Biochemist: The target is a bacterial GST N-terminal domain-containing protein: MRTLIQTLLAPVVWVADKLGTSREVARDEAQQAEVDEACEALALYQFWSEPECIRVRREITRLGLSIETRDARLDPEHGQTLKEQGGKLQVPCLYIREASGEERWLYNAQRIIDYLRRHFGE

The starting design is a 65-residue minibinder: HNMSEEEQEELFRELDDRIVEEYKANGGNPEILAFHKAFVFVVAEYSEQGRKQEALLFFKAILNQ

Structure prediction before any mutation:
């Protein structure tokens, strides 16, 4: 017997899609390709249900960014990496790989949002 | 009977924990993961509209079946 979760998954996902945060930043195709390439150097360590992580993910959507999410709660390897290399198991944290090869671990939702707006906003 | 903000937070955590437990009990089932993501998203969107309780009661009904 299928669980109720499995039966209602498609309708619930469809409703979520209709309610979603809209992209507010317009770019032509060439500009968007540059942004997408820049975002390949970024990853967001996060918990899905954490309110501050939700805030950051909404801003990512609003800015039209394609940033990899890494679940630090449900994926032990990501949790361990965040703790050991980032310095603390705290989310959200934006991982940034600079062109020089230097790595940054940016904690705090508002600081992450400010970073994204400065680099990718209008 | 309107729930307080504290009661809403308690219910959200209860439902979140139940979905995560179901995910783990089913070997990391990707359909349950997708459901969890949708749960978090819908509750957050309804919260922005002042309708958090409505979303929570909807999911409570689903998960209690």
């Amino acid at each position: 017997m299928r669980t109720l979760i499995q039966t209602l998954l498609a309708p619930v996902v469809w409703v979520a899609d209709k309610l979603g945060t809209s992209r507010e930043v317009a770019r032509d195709e060439a500009q968007q390709a540059e942004v997408d390439e820049a975002c390949e150097a970024l990853a967001l360590y996060q918990f899905w249900s954490e309110p501050e992580c939700i805030r950051v993910r909404r801003e990512i959507t609003r800015l039209g960014l394609s940033i990899e999410t890494r679940d630090a709660r449900l994926d032990p390897e990501h949790g361990q990496t965040l703790k050991e290399q980032g310095g603390k198991l705290q989310v959200p944290c934006l991982y940034i790989r600079e062109a020089s090869g230097e790595e940054r671990w940016l904690y705090n939702a508002q600081r992450i949002i400010d970073y994204l707006r400065r680099h990718f906003g209008e | 009977h309107n729930m307080s903000e504290e009661e809403q937070e308690e219910l959200f955590r209860e439902l979140d924990d139940r979905i995560v437990e179901e995910y783990k009990a089913n070997g990391g089932n990707p359909e349950i993961l997708a459901f969890h993501k949708a749960f978090v998203f819908v509750v957050a969107e309804y919260s922005e509209q002042g309708r958090k309780q409505e979303a929570l009661l909807f999911f409570k009904a689903i998960l209690n079946q």

How does it sit?

Structural biologist: Every structure and outcome we discuss is computed, not measured. Binder helix 1 meets the target's loop residues Ser49, Arg73 and Leu74. Helix 2 spans target Trp48, Ile54, Arg58 and a greasy N-terminal helix, which binder helix 3 also touches.

Biochemist: Binder Asp16 hydrogen-bonds to target Ser49 and pairs with Arg73; binder Val20 and Ala34 touch target Arg73 and Leu9, respectively. Does the D16N, V20W, A34M mutant enhance binding?

Structural biologist: No, predicted binding falls sharply, and no reliable pose emerges. Lost charge or added bulk beside target Arg73 could be responsible.

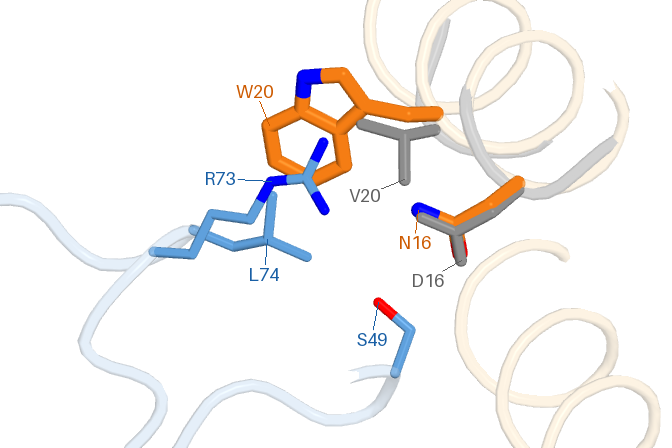
D16N and V20W overlaid on the earlier pose, with old side chains gray, new ones orange, and target Ser49, Arg73 and Leu74 blue. Dashes in these pictures mark polar contacts in a single prediction; a bond that most other predictions lack is treated as absent in the text.

Biochemist: Binder Phe12 touches target Ser49, which binder His36 grazes, and binder Glu45 meets target Leu19, Thr21 and Arg58. Does F12T, H36Q, E45D bind less well than the incumbent, our best design so far?

Structural biologist: Yes, far less well in the prediction, with no dependable placement. The shorter threonine and aspartate may fall short of their partners.

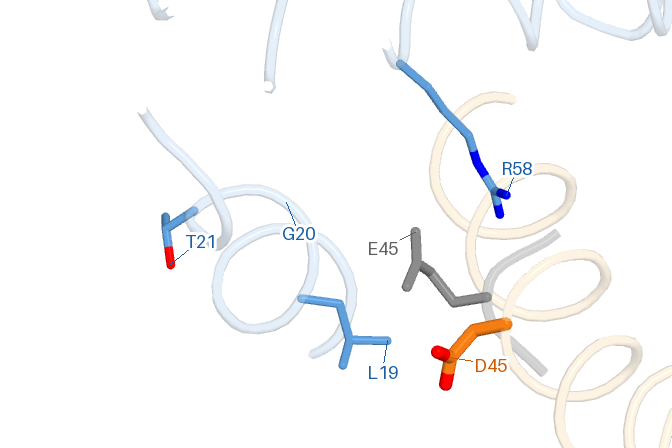
E45D beside target Leu19, Thr21 and Arg58.

Biochemist: Binder Asp16 holds target Ser49 and Arg73, binder Ala38 skims target Val12 and Val13, and binder Glu48 rests on target Arg58. Which way does affinity move with D16E, A38L, E48K?

Structural biologist: Steeply downward, as modelled, leaving the pose uncertain. Lysine may repel target Arg58, though its effect isn't isolated.

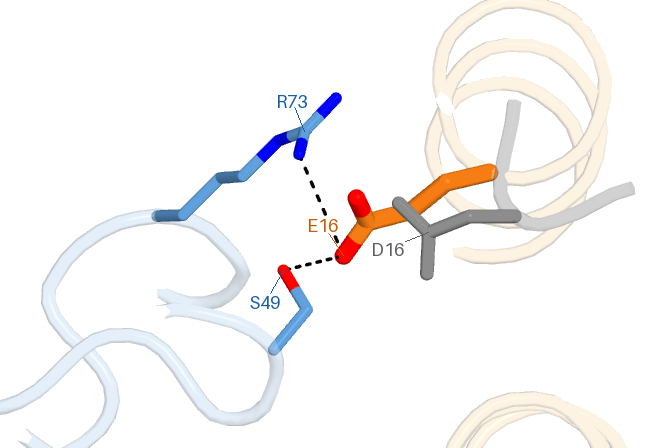
D16E beside target Ser49 and Arg73.

Biochemist: D16Y, E45N, F58M replaces the acids paired with target Arg73 and Arg58, plus a ring on target Val12. Tighter or looser?

Structural biologist: Much looser, by prediction, with no trustworthy pose. Removing those salt bridges is a plausible cause.

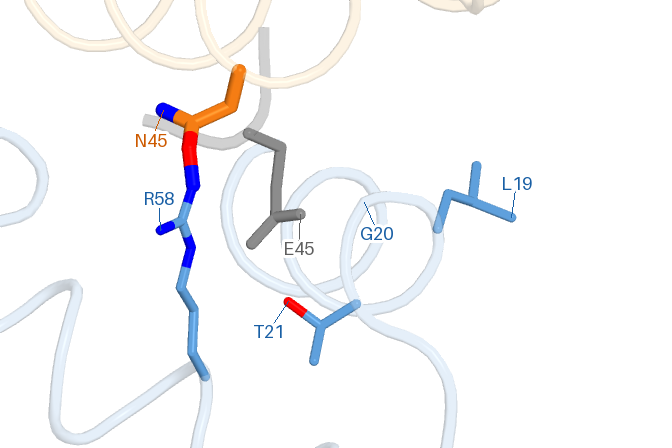
E45N near target Leu19, Thr21 and Arg58.

Biochemist: Binder Ala38 hardly reaches target Val12, while binder Val42 touches target Ala16. With only A38F and V42T, would binding stay the same?

Structural biologist: Yes, predicted binding is about equal, so the starting design stays. Binder Phe38 covers target Leu9 and Val12, but the pose shifts, giving up target Ala16, Leu19 and Thr21 contacts at binder positions 42, 45 and 46. Gains and losses may cancel.

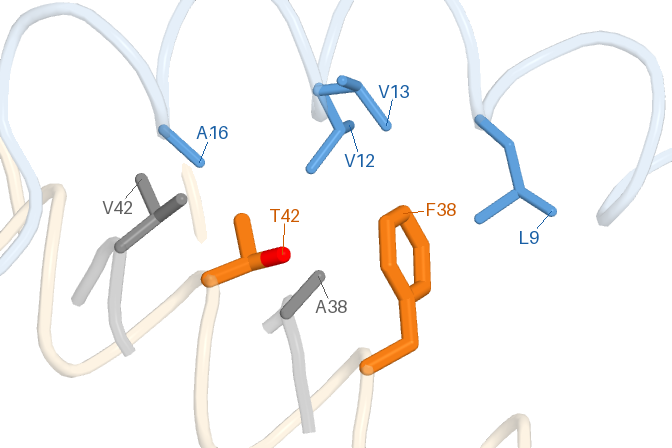
A38F and V42T along target Leu9, Val12, Val13 and Ala16.

Biochemist: Binder Glu22 has no regular partner, and Ala44 touches target Ile54. After E22Q and A44Q, does the binder attach better?

Structural biologist: Yes, it is predicted to, and this becomes the incumbent. Binder Gln22 reaches target Met1, and binder Gln44 keeps target Ile54. Elsewhere, binder Val20 gains target Leu74 and binder Ala38 gains target Val12, while contacts with target Ala16, Leu19 and Thr21 lapse. Better seating may explain it, but neither mutation earns sole credit.

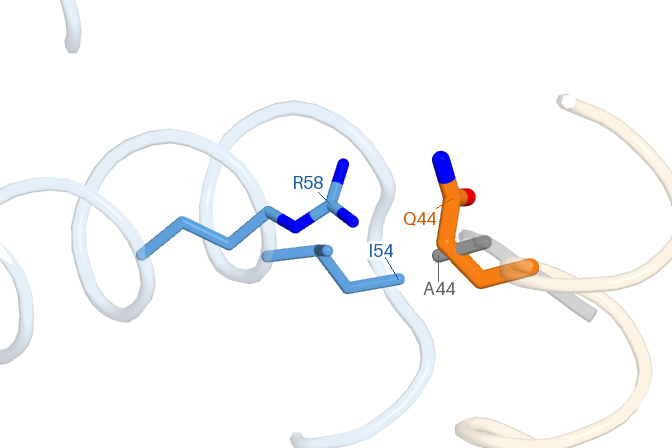
A44Q beside target Ile54 and Arg58.

Biochemist: Binder Phe12 touches target Ser49; binder Asp17 pairs with target Arg73, and binder Val20 lies against target Arg73 and Leu74. Does F12R, D17E, V20N enhance binding?

Structural biologist: No, computed binding drops greatly, without a convincing pose. Polar replacements probably spoil the packing against these loops.

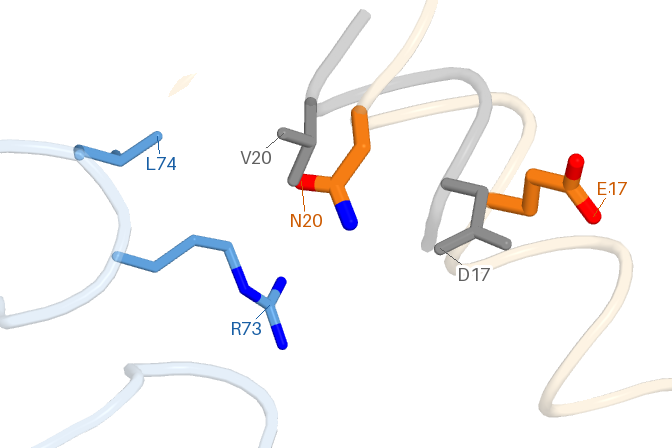
V20N and D17E near target Arg73 and Leu74.

Biochemist: Binder Asn29, in a loop, makes no lasting contact; His36 brushes target Trp48 and Ser49; binder Phe41 covers target Ala16 and Gly20. Does N29S, H36Y, F41W bind less well?

Structural biologist: No, it is predicted to bind far better and becomes the incumbent. Binder Tyr36 packs against target Trp48 and Leu74 and hydrogen-bonds to Ser49. Binder Trp41 spreads over target Val15, Leu19 and Gly20, and binder Lys24 gains a hydrogen bond to target Arg73's backbone. Binder Ser29 stays unengaged, so the larger rings probably help by filling out the interface.

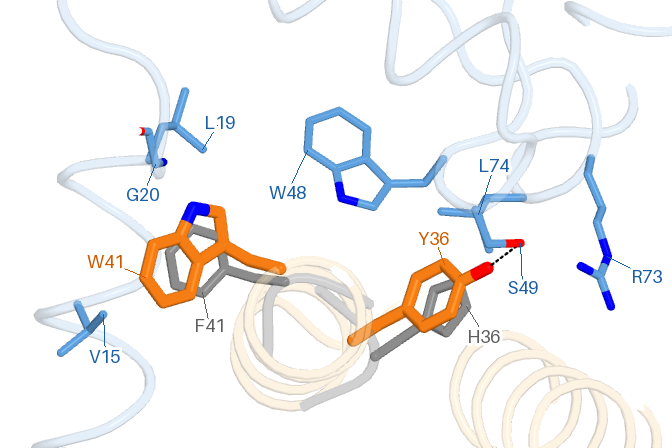
F41W and H36Y among target Val15, Leu19, Trp48, Ser49 and Leu74.

Biochemist: Binder Asp16 still holds target Ser49 and Arg73; binder Glu45 now only grazes target Arg58. Where does affinity go with D16P and E45N?

Structural biologist: Far downward in the prediction, with the pose unresolved. Proline removes the carboxylate and may distort binder helix 1.

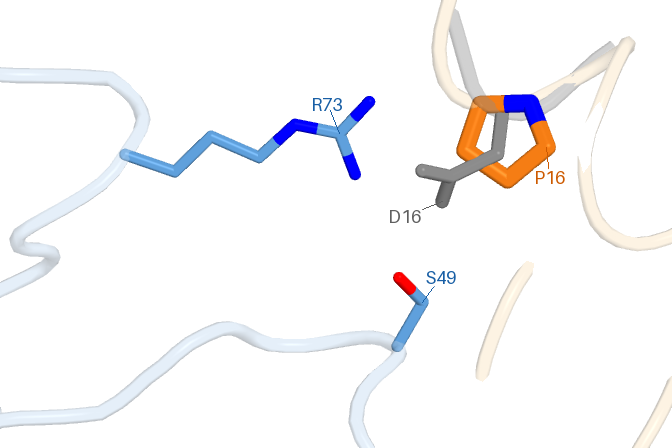
D16P beside target Ser49 and Arg73.

Biochemist: D16E, Y36H, W41I alters that same aspartate and the rings on target Trp48 and Leu19. Tighter or looser than the incumbent?

Structural biologist: Much looser, as computed, and not reliably placed. Shrinking both rings probably sacrifices packing, although the longer acid may contribute.

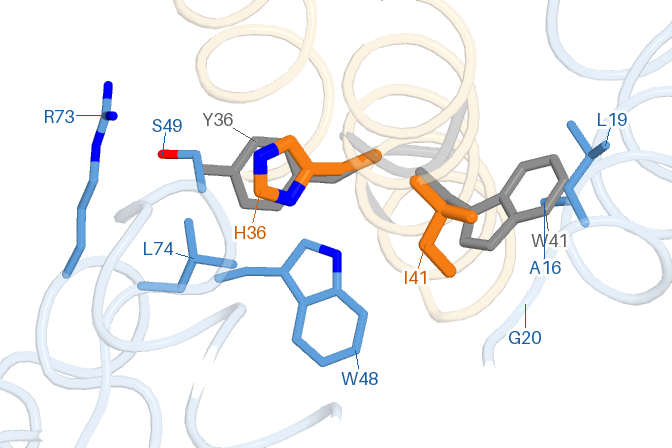
Y36H and W41I among target Leu19, Gly20, Trp48, Ser49 and Leu74.

Biochemist: Binder Val20 touches target Arg73 and Leu74; binder Trp41 covers target Val15, Leu19 and Gly20. Would V20I and W41Y leave binding unchanged?

Structural biologist: No, predicted binding decreases. Binder Ile20 keeps the same partners. Binder Tyr41 trades target Val15 for Ala16 and hydrogen-bonds to the target backbone from Leu19 to Thr21. Those bonds may not repay the loss of tryptophan's broad surface.

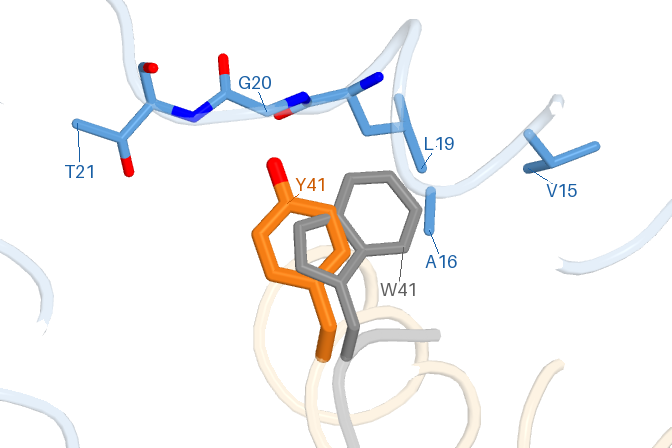
W41Y against target Val15, Ala16, Leu19, Gly20 and Thr21.

Biochemist: V20E and Q65A change that valine on target Arg73 and Leu74, and the binder's terminal residue on target Leu4. Does this mutant attach better?

Structural biologist: No, far less well, according to the prediction. Binder Glu20 adds a salt bridge to target Arg73, and binder Ala65 keeps target Leu4. But binder Lys24 loses its backbone bond and Tyr36 leaves target Trp48, suggesting that another acid disturbs the neighboring fit.

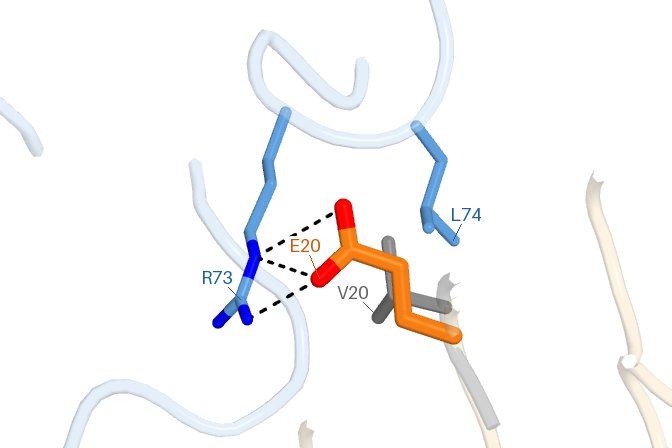
V20E beside target Arg73 and Leu74.

Biochemist: Binder Tyr23 leans on target Leu74, and binder Ile62 on target Leu8. Do Y23R and I62M strengthen binding?

Structural biologist: No, modelled binding weakens greatly, with no credible pose. Arginine may be a poor substitute for a ring against leucine.

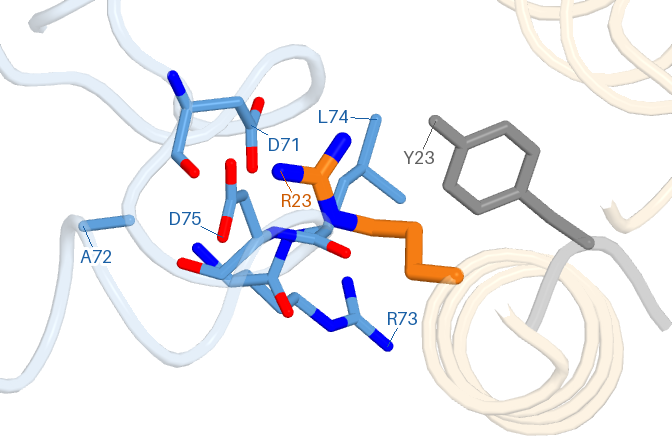
Y23R overlaid on the earlier pose, near target Asp71, Arg73, Leu74 and Asp75.

Biochemist: Binder Asp16 bonds to target Ser49 and Arg73, binder Glu31 skims target Leu9, and binder Phe59 lacks a stable partner. Does D16E, E31Q, F59Y bind less well?

Structural biologist: Yes, the predicted loss is large. Binder Glu16 keeps both partners, Gln31 touches target Ile5, and binder Tyr59 remains free. However, binder Val20 and Lys24 lose target Arg73, and binder Tyr36 loses its bond to target Ser49. The longer acid may nudge these loops out of register.

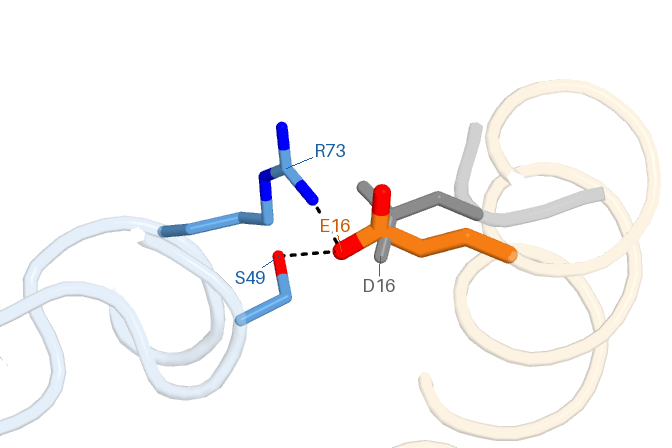
D16E with target Ser49 and Arg73.

Biochemist: D16A, K24Y, F58Y replaces that aspartate, the lysine on target Arg73 and Leu74, and a ring now on target Leu8. Which way does affinity move?

Structural biologist: Sharply downward, by prediction, with no settled pose. Losing polar bonds to target Arg73 is a likely reason.

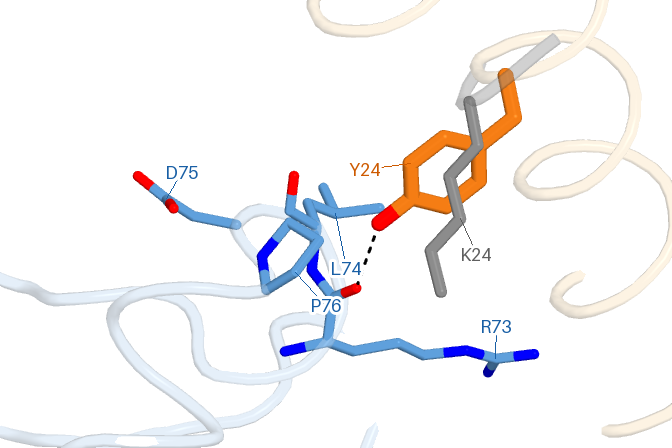
K24Y near target Arg73, Leu74, Asp75 and Pro76.

Biochemist: Binder Asp16 pairs with target Arg73, binder Ala34 grazes target Val13, and binder Phe35 covers target Ile5 and Leu9. Is D16A, A34G, F35L tighter or looser?

Structural biologist: Far looser, as modelled, and its placement is uncertain. Besides the missing charge, glycine may loosen binder helix 2, and leucine offers less surface.

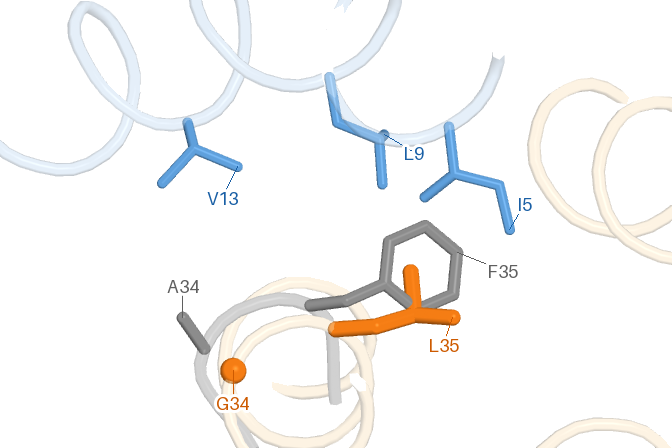
F35L and A34G along target Ile5, Leu9 and Val13.

Biochemist: Which design is best overall?

Structural biologist: The one carrying E22Q, N29S, H36Y, F41W and A44Q, predicted to bind far better than the start, with a confidently modelled interface: HNMSEEEQEELFRELDDRIVEQYKANGGSPEILAFYKAFVWVVQEYSEQGRKQEALLFFKAILNQ

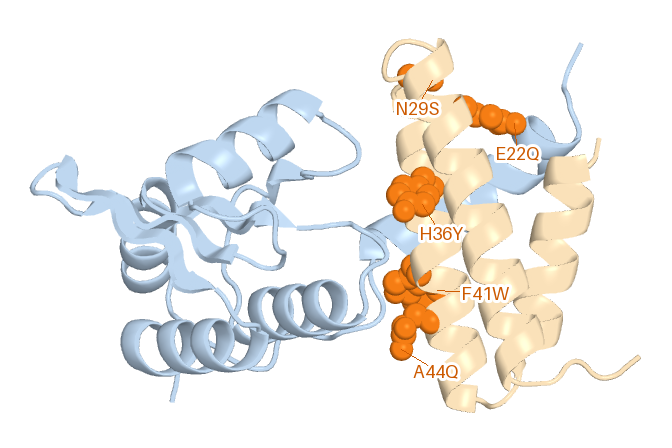
The final complex, with the target pale blue, the binder pale orange and the mutated side chains as orange spheres.

Biochemist: So what does this target want?

Structural biologist: The predictions favor large aromatics on binder helix 2: Tyr36 against target Trp48, Ser49 and Leu74, and binder Trp41 over target Val15 and Leu19. Around target Arg73 and Leu74, they favor the binder's short acids Asp16 and Asp17, compact Val20, aromatic Tyr23 and hydrogen-bonding Lys24. Hydrophobic binder Phe35, Phe58 and Ile62 cover the target's N-terminal helix, while binder Glu48 pairs with target Arg58.

They disfavor smaller side chains at binder positions 36 and 41, polar ones at 20, and replacing Asp16. Every mutant changes several residues at once, so these preferences remain inferences.